User: The target is a DUF4288 domain-containing protein from an unclassified Xanthomonas.

Target sequence: MPAYLYTVWFRDNAVDQCEQDHEWPACIEIVAPHAELAAAWGTALASDYARRHVGLTRLGQSIEALAAGPSGKLPLVQYGAPATDAEIGW

Starting minibinder: MKKRYQIRIRLRERDEENGEYTYREFDFEAETDSEEELLEIAYELIEEIAKKFGIPNAILKSSLDDPNAKTFAFVSLDTGAILVVRVVRIKD

The two are predicted to dock like this:
Amino acid sequence: MPAYLYTVWFRDNAVDQCEQDHEWPACIEIVAPHAELAAAWGTALASDYARRHVGLTRLGQSIEALAAGPSGKLPLVQYGAPATDAEIGW
Amino acid sequence: MKKRYQIRIRLRERDEENGEYTYREFDFEAETDSEEELLEIAYELIEEIAKKFGIPNAILKSSLDDPNAKTFAFVSLDTGAILVVRVVRIKD
Repeated sequence: MPAYLYTVWFRDNAVDQCEQDHEWPACIEIVAPHAELAAAWGTALASDYARRHVGLTRLGQSIEALAAGPSGKLPLVQYGAPATDAEIGW
Repeated sequence: MKKRYQIRIRLRERDEENGEYTYREFDFEAETDSEEELLEIAYELIEEIAKKFGIPNAILKSSLDDPNAKTFAFVSLDTGAILVVRVVRIKD
């Protein structure tokens, strides 16, 4: 089953806009049948994370196919499977 | 007229033995009247840091451009390291 790199940006409205942590990227790898489902699952995980953290806004995202499969170096989740914050490193 | 910018870079690395993340932070200033030169300076700093810390193939994967800042994410799939660059104008 193919793997994808999912990148999403968050804005933390509790952090001053001049600070590094005001806007930051999160990167995970997602195993899914195709890119649209990988992006949908990434969006679901990121939206749930932003919902659980006051002042956090989900911004733009991207999806990219990993031609060589999972890297083994970033958190990896399966499409449709729940994942904890610790497992995805957010 | 030249403008002043803060360029902040955060390197996140993962310790394979325990899965914990470590962070290194770098803070630079630049003065330029050219946005193109500003971005060239930022990319050169990323390249120098990636070389110094042995981070191969750190490739730009995503960027965020808003009124207050330009932010870039470089990812090394070989190591899992992430370099985040945030460029902010310093008001005079």

Reply: All the structures and binding outcomes here are in silico predictions, not measurements.

User: The first round edits the binder with L64M and L77W. What happens?

Reply: The variant is predicted to bind much more weakly. Binder L64, on strand 3, rests against target W9, E23 and L59, whereas methionine only grazes the last two. In the loop at 77, tryptophan keeps target L66 but trades S71 for L5. Binder K61 also loses its packing, and binder D66 its salt bridge to target R11, so the new shapes may unsettle strand 3. The starting design remains the parent.

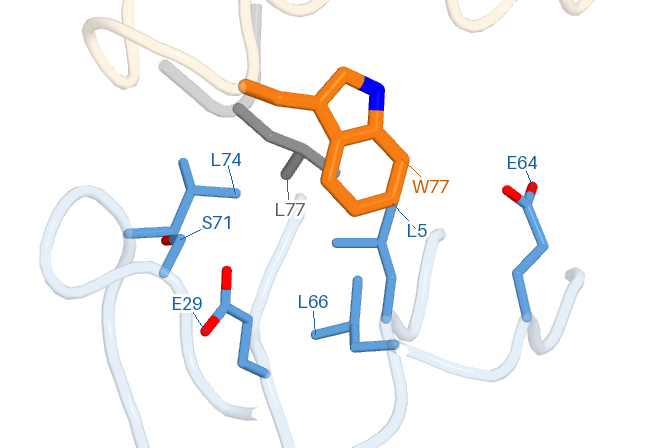
L77W near target L5, L66 and S71, with the old side chain gray, the new one orange and target residues blue. These views use one predicted model apiece and draw its polar contacts as dashes; the text follows the consensus of the predictions, so the two can differ.

User: What about R12H with I82L?

Reply: Predicted affinity is lower. Binder I82, on strand 5, packs against target C27, which leucine barely reaches, suggesting that the position of the branch matters. On strand 1, histidine gives up R12's faint contact with target L74 and G89. Either edit could be responsible.

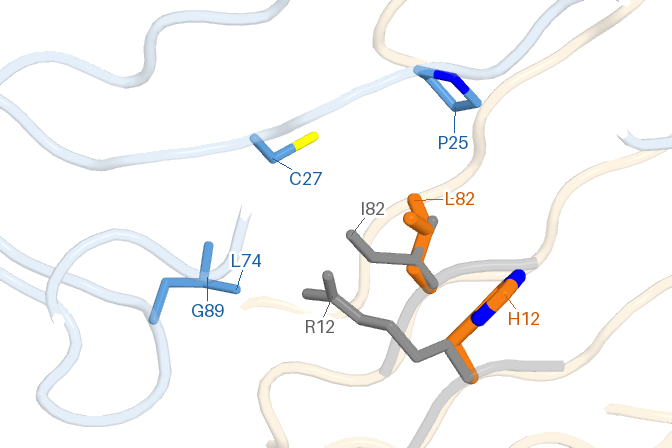
I82L and R12H with target P25, C27, L74 and G89.

User: And F72Y with L77R?

Reply: This pair is favored by the calculation and becomes the parent. R77 keeps leucine's packing on target L66 and S71, while adding a salt bridge to E29 and a hydrogen bond to the G69 backbone. Arginine suits such a spot, with a greasy stem and a charged tip. Binder R10, R12 and Y23 also pick up target W90. Position 72 only brushes target W9 either way, so R77 is the likelier cause, though the edits are not separated.

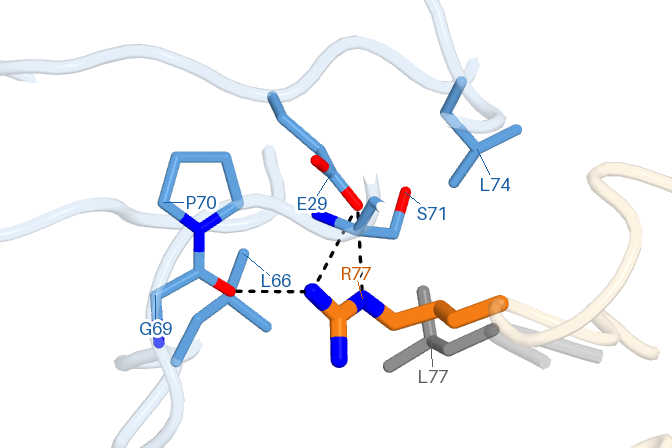
L77R among target E29, L66, G69 and S71.

User: How do K61A and D78F fare?

Reply: They are strongly disfavored, and the model cannot place the binder with confidence. In the parent, K61 on strand 3 lies against target L5 and pairs with E64; alanine has neither the reach nor the charge. Binder loop residue D78 hardly meets target K73. Losing the lysine is a plausible cause, but an exposed phenylalanine could also hurt.

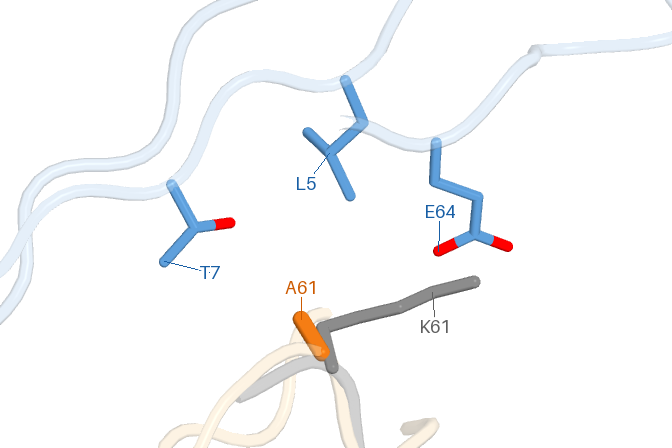
K61A with target L5, T7 and E64.

User: Next come L64N and R86Q.

Reply: That is a far poorer predicted binder, with no reliable docked arrangement. Asparagine puts a polar group where binder L64 covers target W9 and L59. On strand 5, the parent's R86 hydrogen bonds to the target Q17 backbone, packs against Q20 and forms a salt bridge with E23. Neutral glutamine cannot make that bridge, so both edits may remove something useful.

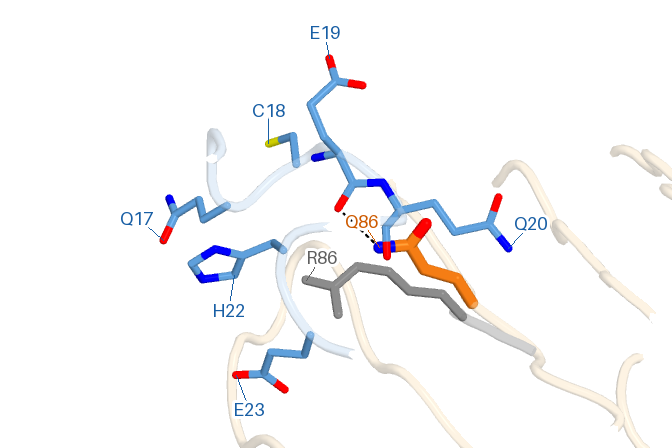
R86Q with target Q17, Q20 and E23.

User: What do R8A and R77E do?

Reply: They are predicted to weaken binding greatly, leaving the binder's position uncertain. Alanine cannot reproduce the hydrogen bond from R8, on binder strand 1, to the target C18 backbone. Glutamate at 77 would bring a negative charge toward target E29, probably turning attraction into repulsion.

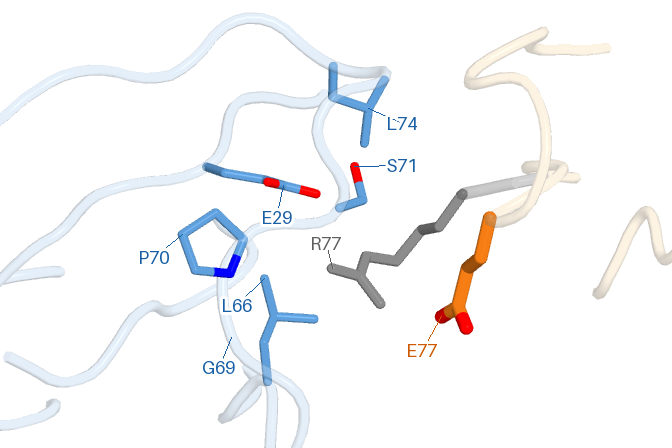
R77E with target E29, L66, G69 and S71.

User: Suppose the edits are R10E and R77F.

Reply: The calculation disfavors them. On binder strand 1, E10 still touches target Q20, but loses W90 and sits near the like charge of D21, formerly a salt bridge partner. F77 spreads over target L5, L66, S71 and L74 while giving up the polar links to E29 and G69. The broader hydrophobic contact apparently does not cover the combined losses.

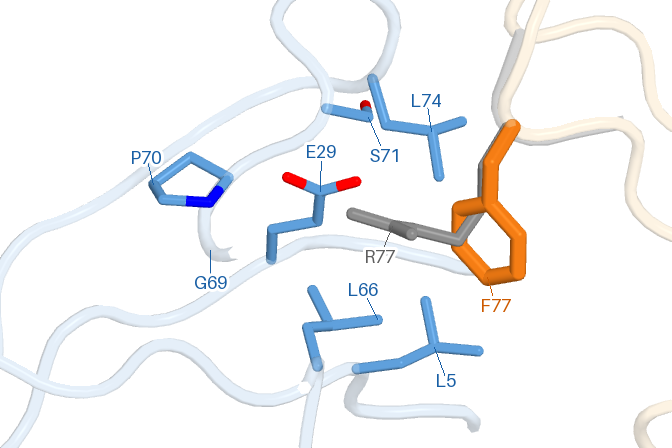
R77F with target L5, E29, L66, G69, S71 and L74.

User: And R77M with T79Y?

Reply: This variant is predicted to bind more weakly than the parent. M77 nestles against target L5, E29, L66 and L74, but offers no salt bridge and loses the hydrogen bond to G69. Binder loop position 79 only skims target K73 with either side chain. That points to arginine's polar tip as the missing piece, without clearing the tyrosine.

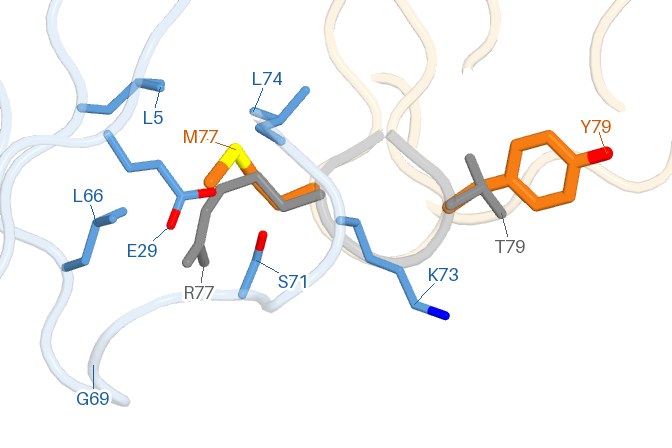
R77M and T79Y with target L5, E29, L66, K73 and L74.

User: What comes of Y21L and V84L?

Reply: Predicted affinity drops. On binder strand 5, L84 retains valine's contacts with target W9, P25 and W90 and its backbone hydrogen bond to Q20, and adds packing on Q20 and W24. However, binder K61 and S62 lose packing on target E64 and T7, so the extra bulk may shift the binder. Position 21, on binder strand 2, is marginal before and after.

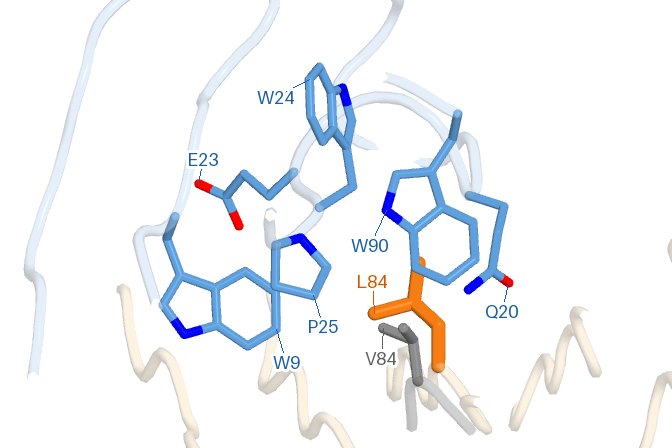
V84L with target W9, Q20, W24, P25 and W90.

User: How about R10A and R12I?

Reply: They are heavily disfavored, and no dependable complex emerges. Both of the parent's arginines lean on target W90, and R10 also meets Q20 and pairs with D21. Shorter, uncharged replacements would probably forfeit much of this, though the cost cannot be divided between them.

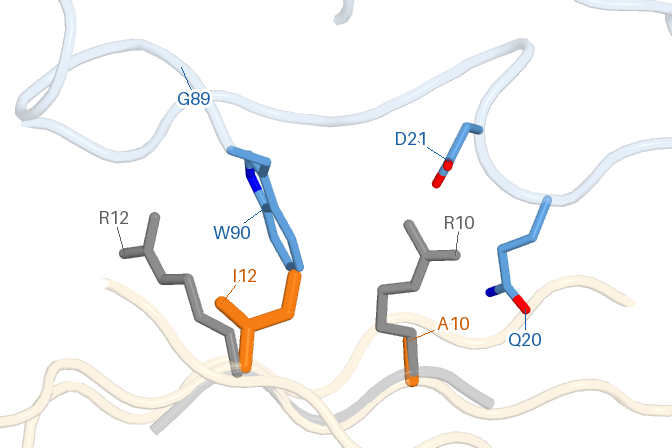
R10A and R12I laid onto the parent's pose, with target Q20, D21, G89 and W90.

User: Now R8F and T71L?

Reply: The variant is predicted to bind much more tightly and is the new parent. F8 exchanges arginine's hydrogen bond to the target C18 backbone for packing against C18 and Q20. Binder I9 and F26 gain backbone hydrogen bonds with target Q20, and binder E25 packs against it, as though the ring helps seat this target loop. On strand 4, L71 keeps threonine's contact with target W9 and extends to E23. The gain comes despite losing the bridge from binder R10 to target D21 and the hydrogen bond from binder N68 to target Q17. Both edits may contribute.

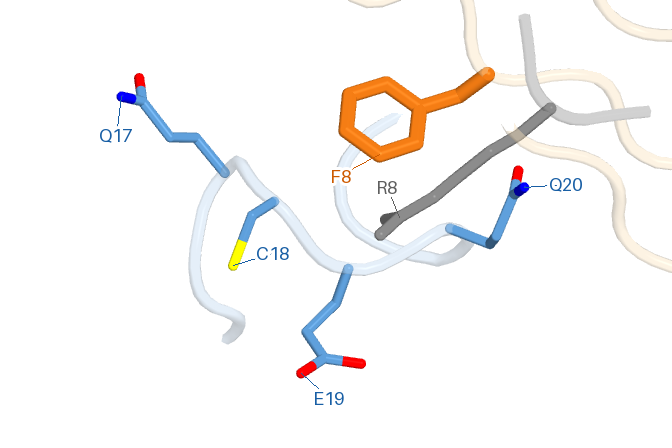
R8F beside target Q17, C18, E19 and Q20.

User: What about K61R with N68V?

Reply: Predicted affinity is essentially unchanged, and the parent stays. Binder R61 packs on target L5 and pairs with E64 just as lysine does, suggesting that either long, positive side chain serves. In the loop at 68, valine rests against target R11 as asparagine does.

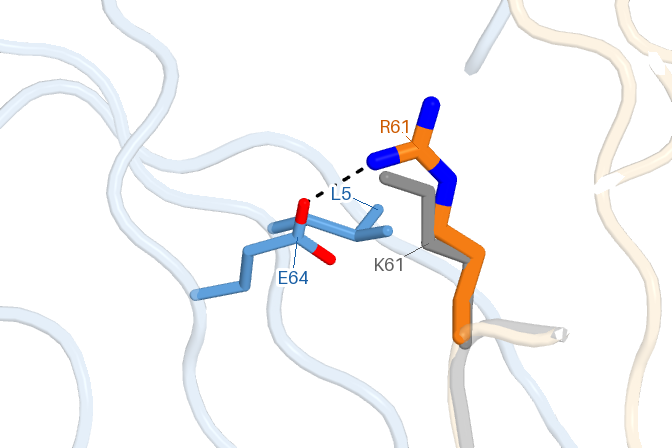
R61 replacing lysine in K61R, with target L5 and E64.

User: And R12W with Y21H?

Reply: This is a poorer predicted binder. In the parent, R12 only grazes target L74 and G89, and Y21 grazes target P75 and G89. Each replacement keeps just a faint touch on G89. Such small contact changes do not really explain the result.

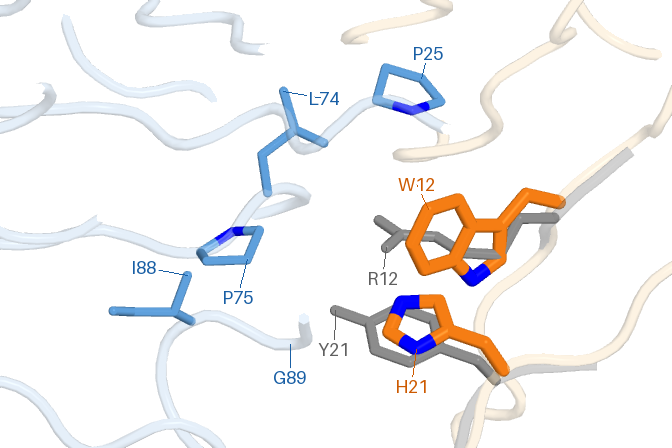
R12W and Y21H with target L74, P75 and G89.

User: How do R12L and L64I compare with the parent?

Reply: They are predicted to weaken binding. Binder I64 meets target W9, L59 and G60, as leucine does, while L12 has no lasting contact. Binder N68 slips off target R11, although binder R10 regains target D21. The contacts give no clear reason for the decline.

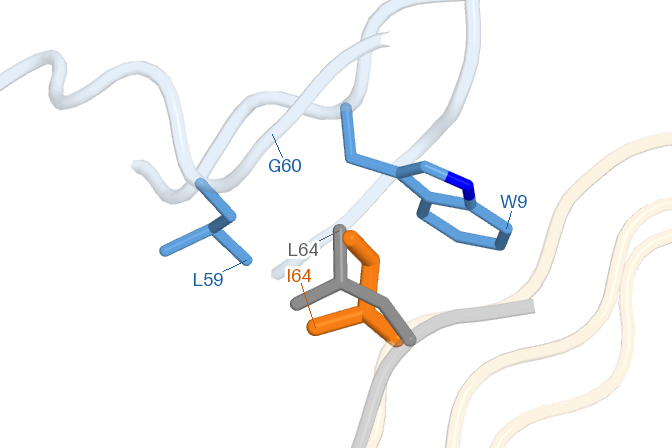
L64I with target W9, L59 and G60.

User: What happens with F8M and R10H?

Reply: Predicted affinity is lower. M8 holds target Q20 but loses C18, perhaps because a flexible chain covers this loop less well than a flat ring. Binder R10 is only loosely engaged in this parent, and histidine barely meets target Q20, making position 8 the likelier source.

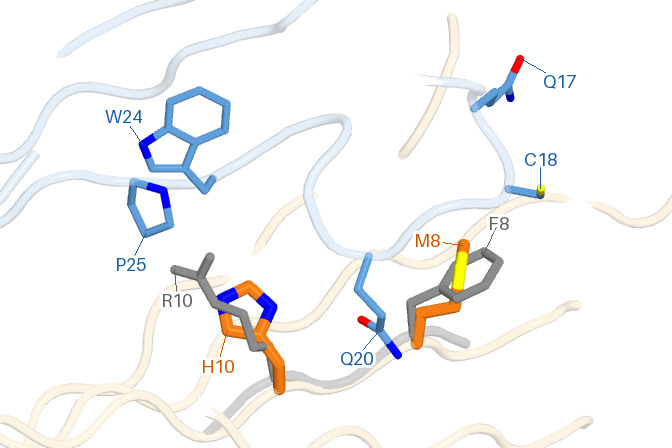
F8M and R10H with target C18, Q20, W24 and P25.

User: And F8S with R12V?

Reply: The calculation strongly disfavors the pair. Small, polar S8 touches target Q20 but not C18, and binder I9 loses its backbone hydrogen bond to Q20. Binder L64 and N68 also let go of target G60 and R11, and V12 finds no stable partner. The ring may therefore support contacts beyond its own.

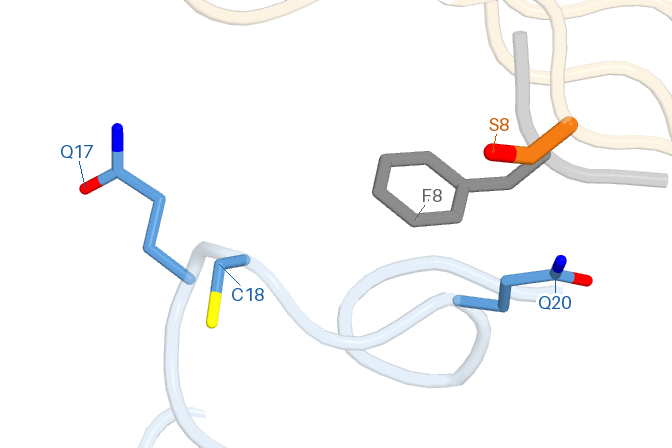
F8S with target Q17, C18 and Q20.

User: What do F8T and A69E give?

Reply: They give a variant predicted to bind far more weakly. T8 keeps target Q20 but loses C18, and both binder I9 and F26 lose their backbone hydrogen bonds to Q20. On strand 4, E69 replaces a barely engaged alanine and sets a negative charge near target E23. Poorer seating and repulsion could both contribute.

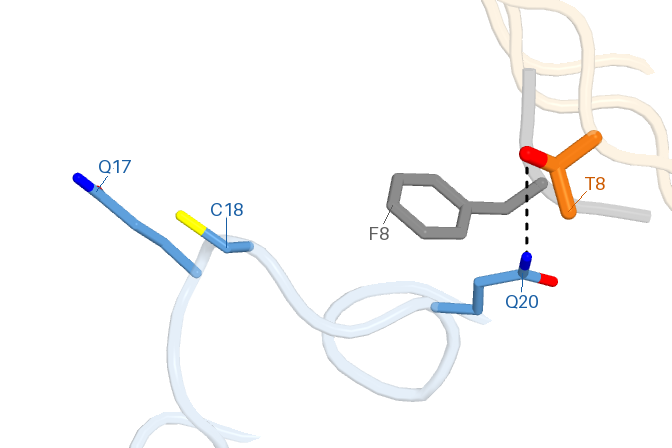
F8T beside target Q17, C18 and Q20.

User: Which design is best overall?

Reply: The parent carrying R8F, T71L, F72Y and L77R. It is predicted to bind much more tightly than the start, with a confidently modelled interface.

Its sequence: MKKRYQIFIRLRERDEENGEYTYREFDFEAETDSEEELLEIAYELIEEIAKKFGIPNAILKSSLDDPNAKLYAFVSRDTGAILVVRVVRIKD

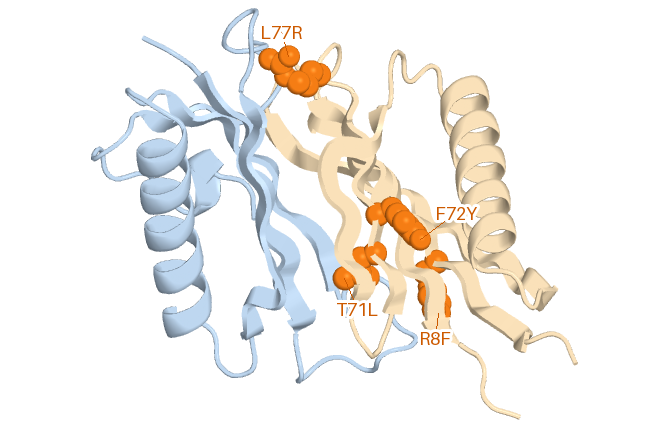
The final complex, with the target pale blue, the binder pale orange and side chains that differ from the start as orange spheres.

User: What does this target want from a binder?

Reply: The predictions favor hydrophobic packing flanked by well-placed positive charges, though every edit comes paired, so individual preferences are inferences. At binder position 8, they favor phenylalanine against target C18 and Q20, alongside backbone hydrogen bonds from binder I9 and F26 to Q20. Around target W9 and P25, they favor binder L64, L71, A73 and V84, with S62 hydrogen bonding to W9 and I82 covering target C27.

For the target's acidic residues, the predictions favor long, positive binder side chains: lysine or arginine at 61 for E64, arginine at 77 for E29 and arginine at 86 for E23. Binder E16 and D66 supply the opposite charge for target K73 and R11.

They disfavor small polar residues at binder position 8, acids introduced near target D21, E23 or E29, and trading R77's polar tip for hydrophobic contact alone. Even conservative swaps at 64, 82 and 84 appear in weaker predicted binders, as does every replacement of R12, so the calculation favors keeping those binder residues.